# Nanobody substitutions against a bacterial HD domain-containing protein

The target is a bacterial HD domain-containing protein: MTLERAIAIAAEAHAGQKDRAGAPYILHPIRLMIQMDSENAMMAAVLHDVVENSVWTLDDLRKEGFSNEVLNAVDSLTHRDKEGEDYWDYIQRTKSDPIAIKVKLADLEDNLNPDRLNEVTEKDEKRFDRYRKAQEMLL

The starting nanobody, numbered sequentially along its chain: QVQLVESGGGLVQAGGSLRLSCAASGFTVREVEMAWYRQAPGKEREWVAAISGILGSLKYADSVKGRFTISRDNAKNTVYLQMNSLKPEDTAVYYCYVYYAGRYWGQGTQVTVSA

The two are predicted to dock like this:
């Protein structure tokens, strides 16, 4: 399966979605993808929120022909919020996959960038504290 | 602020029909993927149907294909789920869902299908 196909899926899945600053959501996974040092890590990064933030499933991605290496990383990166998974259990789960840990560290760093927000609120500060704690768990 | 309000649930006999509505505010339904999920007693919430943003492409879970139709009215900023040929296993609380600068769920509407 090609990187171009992974990018196309992510673009379709995230179409119209916005980040907290009102920018197109697709820019976030693309920024993560660019930072990765292998094609499989690039695919996992660009796809990392596709299952979490859209109706795409891991089975849909498997049917597209992505490798088990990519699929396992995306699975590790998908918080099972709909199933009530504790956030800290989720972070602990990402540590077991070498691609997922790289992508999650980049994800946390991108989410900690206040330059994308017009105003940093108290809710933003609490969210940033959670992200910093997650970084500590992964390093 | 994003808000989703479902309506149209009720009690219906097997083989009957219902139409659910999800009135949205705080964003434009045409721009983003909208989805219906359902949760039966004692089960996890499961995906039912989706309509993509600008393209309006439709997707359905295998269990509802051919019986349910998702649609939208962009002028009313509302998404619909037409449910035909209802079965007792369709009994659930039905939720409207969007990801738009965060995850948003409606409060849910109960659908009960009696034998």
């Amino acid at each position: 399966m090609t990187l171009e196909r992974a990018i196309a899926i992510a673009a379709e899945a995230h179409a119209g979605q916005k980040d907290r600053a009102g920018a197109p959501y697709i820019l976030h996974p693309i920024r993560l993808m660019i930072q990765m040092d292998s094609e499989n890590a690039m695919m996992a990064a660009v796809l990392h929120d596709v299952v979490e933030n859209s109706v795409w499933t891991l089975d849909d991605l498997r049917k597209e022909g992505f490798s088990n290496e990519v699929l396992n990383a995306v699975d590790s990166l998908t918080h099972r919020d709909k199933e009530g998974e504790d956030y800290w259990d989720y972070i602990q789960r990402t540590k077991s996959d070498p691609i997922a840990i790289k992508v999650k560290l980049a994800d946390l760093e991108d989410n900690l960038n206040p330059d994308r927000l017009n105003e940093v609120t108290e809710k933003d500060e609490k969210r940033f504290d959670r992200y910093r704690k997650a970084q500590e768990m992964l390093l | 602020q994003v808000q989703l309000v479902e309506s149209g649930g009720g009690l219906v006999q097997a083989g009957g029909s219902l139409r659910l509505s999800c009135a949205a505010s705080g964003f434009t339904v045409r721009e983003v993927e909208m989805a219906w999920y359902r949760q039966a007693p004692g089960k996890e919430r499961e995906w039912v149907a989706a309509i993509s943003g600008i393209l309006g492409s439709l997707k359905y879970a295998d269990s509802v294909k051919g019986r349910f139709t998702i649609s939208r009215d962009n002028a009313k900023n509302t998404v619909y789920l037409q449910m035909n040929s209802l079965k007792p296993e369709d009994t659930a609380v039905y939720y409207c869902y969007v990801y738009y600068a965060g995850r948003y769920w409606g409060q849910g509407t109960q659908v009960t299908v009696s034998a």

Every structure and outcome here comes from computational prediction, not from an assay.

## E31P + Y99E + Y100S + A101V

The predicted affinity of this candidate declines from the baseline, which remains the starting design. No reliable pose emerges. In the baseline, CDR1's E31 only grazes the target, while CDR3's Y99 packs against target Q17, Y25 and N53, and the binder's Y100 and A101 engage target K18. Removing both rings may be costly, but no substitution is isolated.

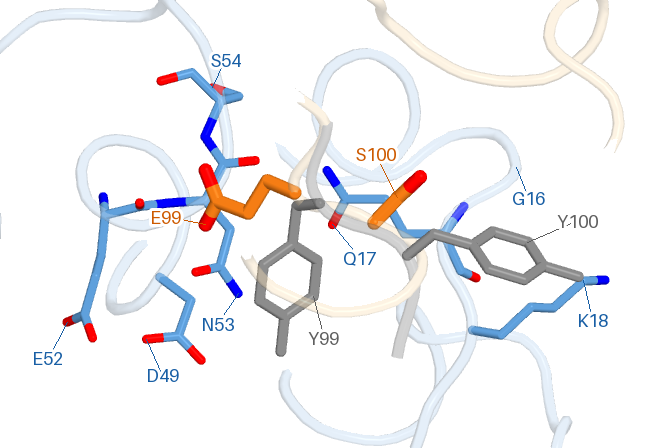
Y99E and Y100S overlaid on the baseline pose near target Q17, K18 and N53, with old side chains gray, new ones orange and target residues blue. In every panel, a dashed line is a polar contact in that particular model; the text follows the consensus of the predictions, so the two can differ.

## Y97W

Next to the baseline, Y97W is predicted to bind better. The CDR3 tyrosine only brushes target E52, whereas tryptophan packs against target N53 and S54. Its larger ring probably fills space that tyrosine leaves open. Y97W joins the baseline.

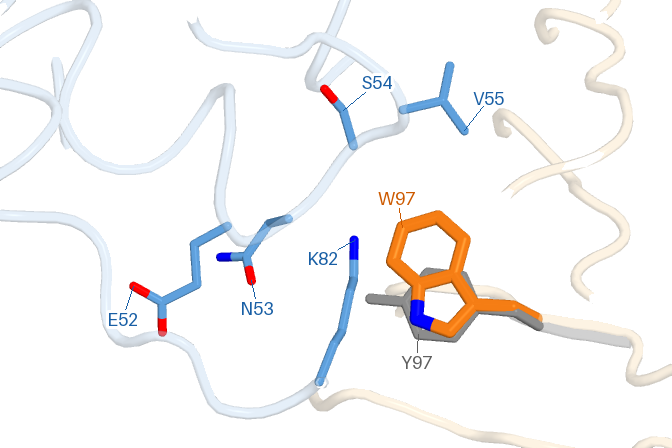
Y97W beside target E52, N53 and S54.

## I54L

What I54L produces is essentially unaltered predicted binding. Neither side chain at this CDR2 position touches the target consistently, and new packing between framework E44 and target E83 brings no evident benefit. The baseline keeps isoleucine.

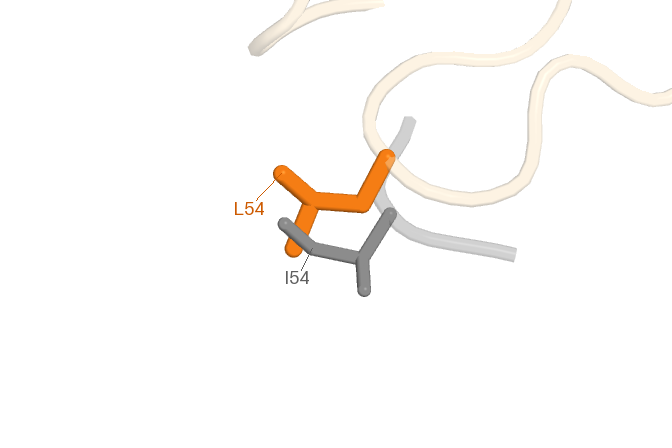
I54L, with no target residue close enough to draw.

## A50Y

With A50Y in place, the binder is expected to underperform the baseline badly, and the model cannot place it reliably. CDR2's A50 sits against target V55, where there is probably room for a methyl group but not a ring. Alanine stays.

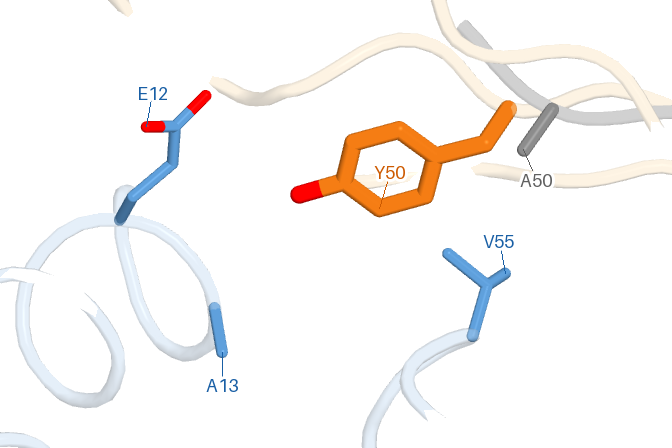
A50Y near target E12, A13 and V55.

## K59V

Swapping in K59V leaves a weaker predicted binder. CDR2's K59 forms a salt bridge with target D60, while the short, uncharged valine makes no lasting contact. The lost charge pairing likely explains the decline, and lysine is retained.

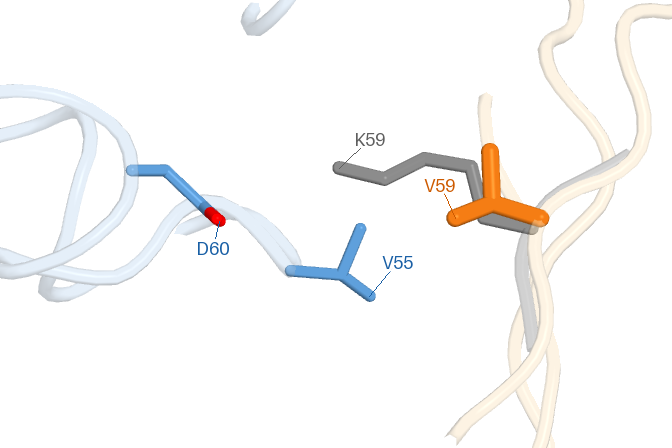
K59V near target V55 and D60.

## V32Y + E33Q + Y99L + A101F

The computed verdict on this candidate is strongly detrimental. In the baseline, CDR1's V32 rests on target G16 and Q17, and its neighbor E33 packs against target V55 and hydrogen-bonds to its backbone. The substitutions also remove the binder's Y99 ring and add bulk beside target K18. Without a dependable pose, the cause stays open, and none is kept.

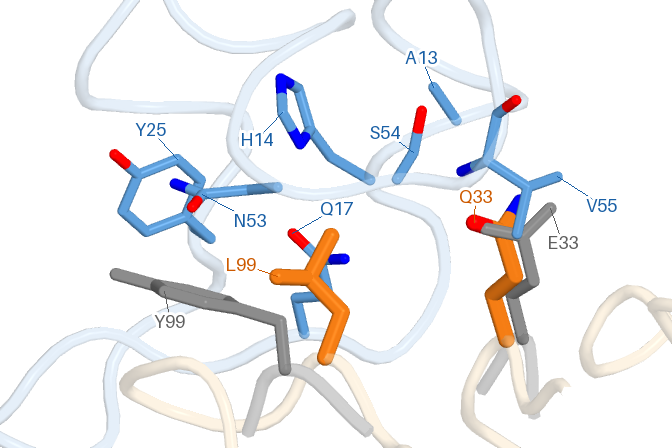
Y99L and E33Q overlaid on the baseline pose near target Q17, Y25, N53 and V55.

## Y100D

Predicted affinity falls steeply with Y100D. The CDR3 tyrosine packs against target K18, while aspartate instead hydrogen-bonds to that residue's backbone. An acid beside a lysine looks attractive, but a broad ring against the lysine's hydrocarbon stem seems to be worth more. Tyrosine stays.

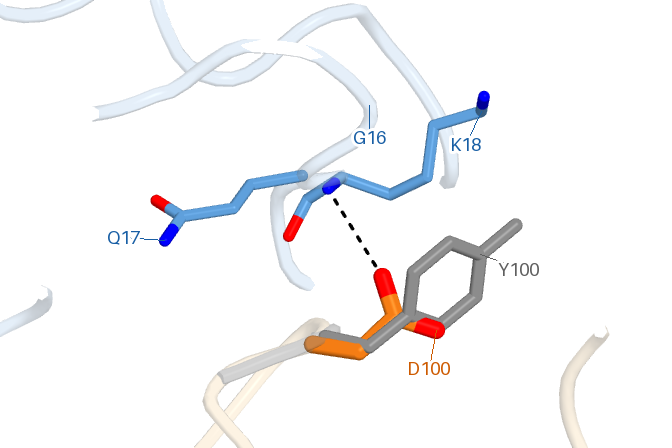
Y100D beside target G16, Q17 and K18.

## E31L + K59N + A101R

Compared with the baseline, this candidate is predicted to bind far worse. Its pose is uncertain. The binder's E31 only skims target A15 and G16, but K59N removes the charge that pairs with target D60, and A101R puts a long, positive side chain near target K18. Either could hurt, and the baseline stands.

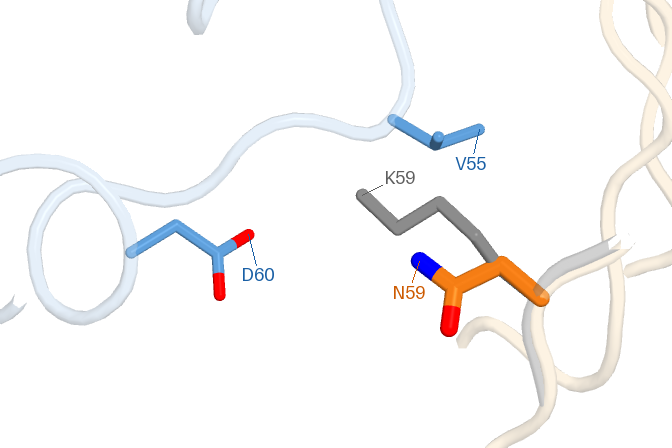
K59N overlaid on the baseline pose near target V55 and D60.

## A101D

A101D yields tighter predicted binding. CDR3's alanine shares a backbone-to-backbone hydrogen bond with target K18, whereas aspartate packs against that residue. The negative charge may suit the lysine, although no salt bridge appears.

The surrounding contacts shift too. The binder's Y99 gains hydrogen bonds to target Q17 and N53, and its W97 reaches target V55. Meanwhile, binder V32 loses target Q17, binder Y99 loses target Y25, and binder R103 gives up its salt bridge with target E52. No single contact clearly explains the gain. A101D enters the baseline.

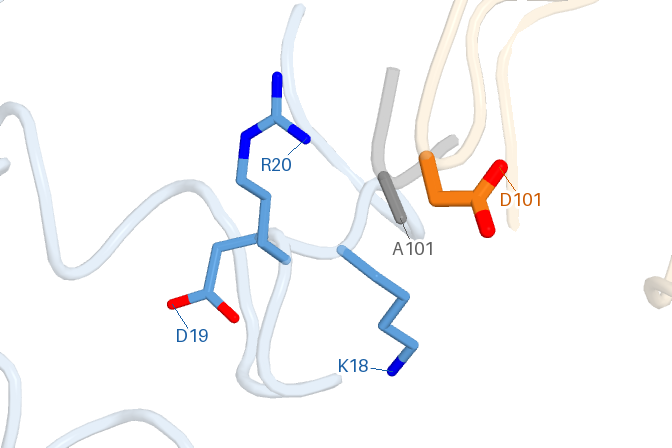
A101D beside target K18, D19 and R20.

## Y99F + D101T + R103H

With these CDR3 substitutions, the binder is predicted to outbind the baseline. F99 gives up tyrosine's hydrogen bonds but packs against target Y25 again, alongside Q17 and N53. The binder's T101 still rests on target K18. Its H103 keeps arginine's hydrogen bond to the target E52 backbone, adds one to target N53 and packs against target K82.

These gains may outweigh packing lost between binder W97 and target V55, and between binder Y100 and target G16. The credit cannot be divided, and all three are carried forward.

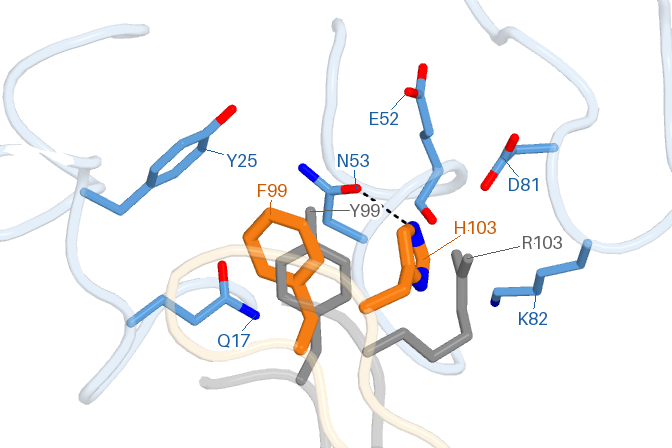
Y99F and R103H among target Q17, Y25, E52, N53 and K82.

## V32Y + E33Q + F99P

Introducing this trio leaves a much weaker predicted binder, with no trustworthy pose. Proline removes the ring lying on target Q17, Y25 and N53 and constrains the CDR3 backbone. The CDR1 pair again alters the residues facing target G16 and V55, but is never tested by itself. The baseline is unchanged.

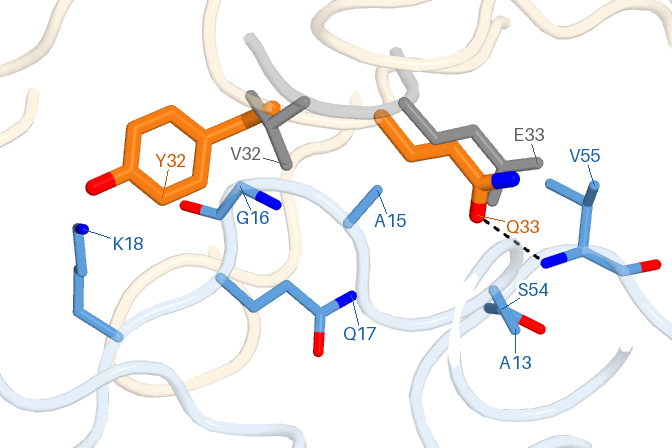
E33Q and V32Y near target G16, Q17 and V55.

## V32I + A35E + W97H + Y100F

The model judges this combination highly detrimental. The binder's I32 adds packing on target Q17, and its F100 preserves tyrosine's contacts with target K18. However, binder H97 loses tryptophan's packing on target N53 and S54, and binder H103 loses its hydrogen bond to target E52. A35E also places a charge at the edge of the hydrophobic target V55. The smaller ring and the new charge are plausible causes, and nothing is adopted.

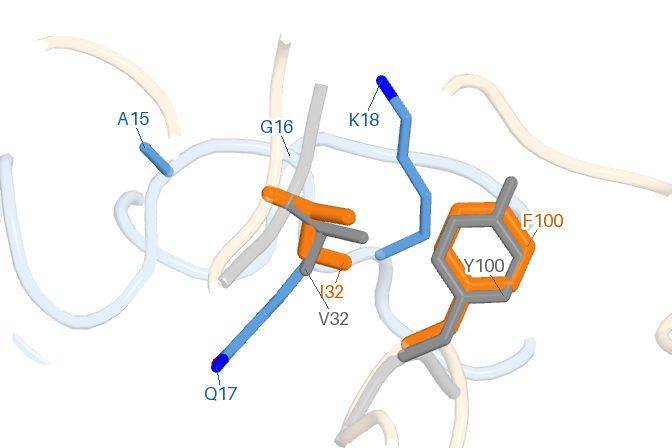
Y100F and V32I beside target G16, Q17 and K18.

## W97Y + F99A + T101F + H103R

Predicted affinity drops far below the baseline for this candidate. No convincing pose is found. W97Y and H103R restore starting residues, F99A strips away the ring against target Q17, Y25 and N53, and T101F may crowd target K18. Their effects cannot be separated, and the baseline holds.

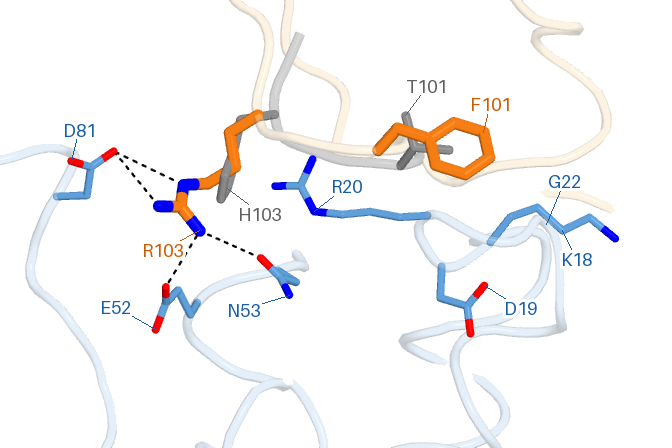
H103R and T101F near target K18, D19, E52 and N53.

## F99H

Relative to the baseline, F99H is expected to bind worse. Histidine still packs against target Q17 and N53 and hydrogen-bonds to the latter, but it loses target Y25. The binder's H103 also loses its own bond to target N53. A larger, less polar ring seems to suit this spot, so phenylalanine stays.

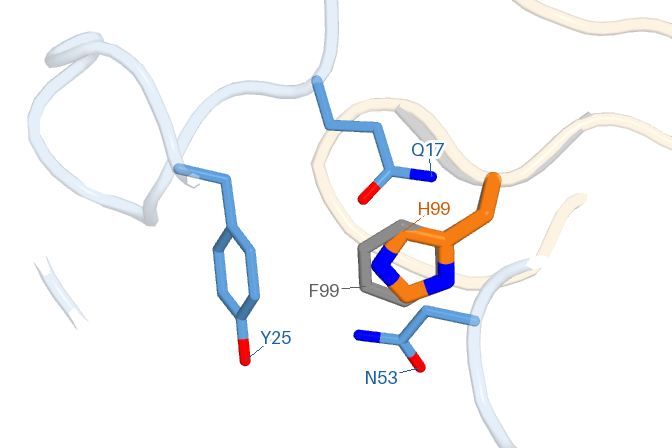
F99H beside target Q17, Y25 and N53.

## A35L + I54L + T101A + H103K

These substitutions produce tighter predicted binding. The binder's K103 trades histidine's contacts for packing and salt bridges with target E52 and D81, and its A101 restores a backbone hydrogen bond to target K18. Binder L35 only grazes target S54 and V55, while binder L54 still makes no stable contact.

Elsewhere, binder V32 regains target Q17 and binder W97 leaves target S54. The binder's Y37 and Y100 lose hydrogen bonds to target K82 and K18, respectively. A lysine reaching two acids is an appealing explanation for the gain, though it is not isolated. All four join the baseline.

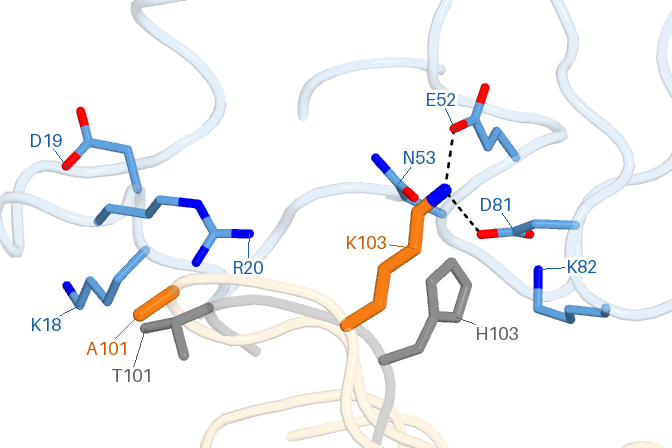
H103K and T101A near target K18, E52, D81 and K82.

## W97Y + F99Y + Y100L

Carrying these substitutions, the binder is predicted to fall far short of the baseline. Its placement becomes unreliable. W97Y shrinks the ring now lying against target N53 and K82, F99Y restores a starting residue, and Y100L removes the ring against target K18. The changes at 97 and 100 echo earlier single substitutions, making them the likelier causes. None is kept.

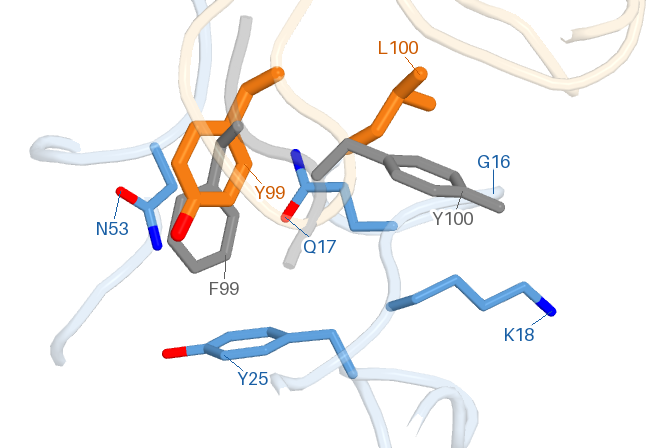
F99Y and Y100L near target Q17, K18, Y25 and N53.

## What this target wants from a binder

The best design carries A35L + I54L + Y97W + Y99F + R103K relative to the start. It has a confidently modelled interface and is predicted to bind far better.

Its sequence is: QVQLVESGGGLVQAGGSLRLSCAASGFTVREVEMLWYRQAPGKEREWVAAISGLLGSLKYADSVKGRFTISRDNAKNTVYLQMNSLKPEDTAVYYCWVFYAGKYWGQGTQVTVSA

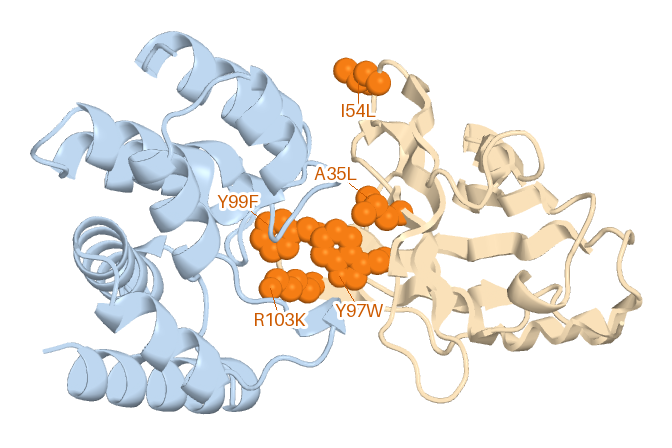
The whole final complex, with the target pale blue, the binder pale orange and side chains that differ from the start as orange spheres.

The predictions favor an aromatic CDR3: W97 against target N53 and K82, F99 or Y99 against target Q17, Y25 and N53, and Y100 against target K18. Binder position 101 accommodates compact residues such as alanine, aspartate or threonine. Positive charges suit binder position 59, facing target D60, and probably 103, facing target E52 and D81.

Around these, the binder's V32 covers target G16 and Q17, its E33, W47 and A50 surround target V55, and framework Y37 and W105 rest on target K82. Binder position 54 appears to matter little.

The predictions disfavor a bulky ring at binder position 50, loss of the lysine at 59, histidine at 99 and aspartate at 100. Shrinking W97 also looks costly, while the case against large residues at 101 rests only on combined substitutions.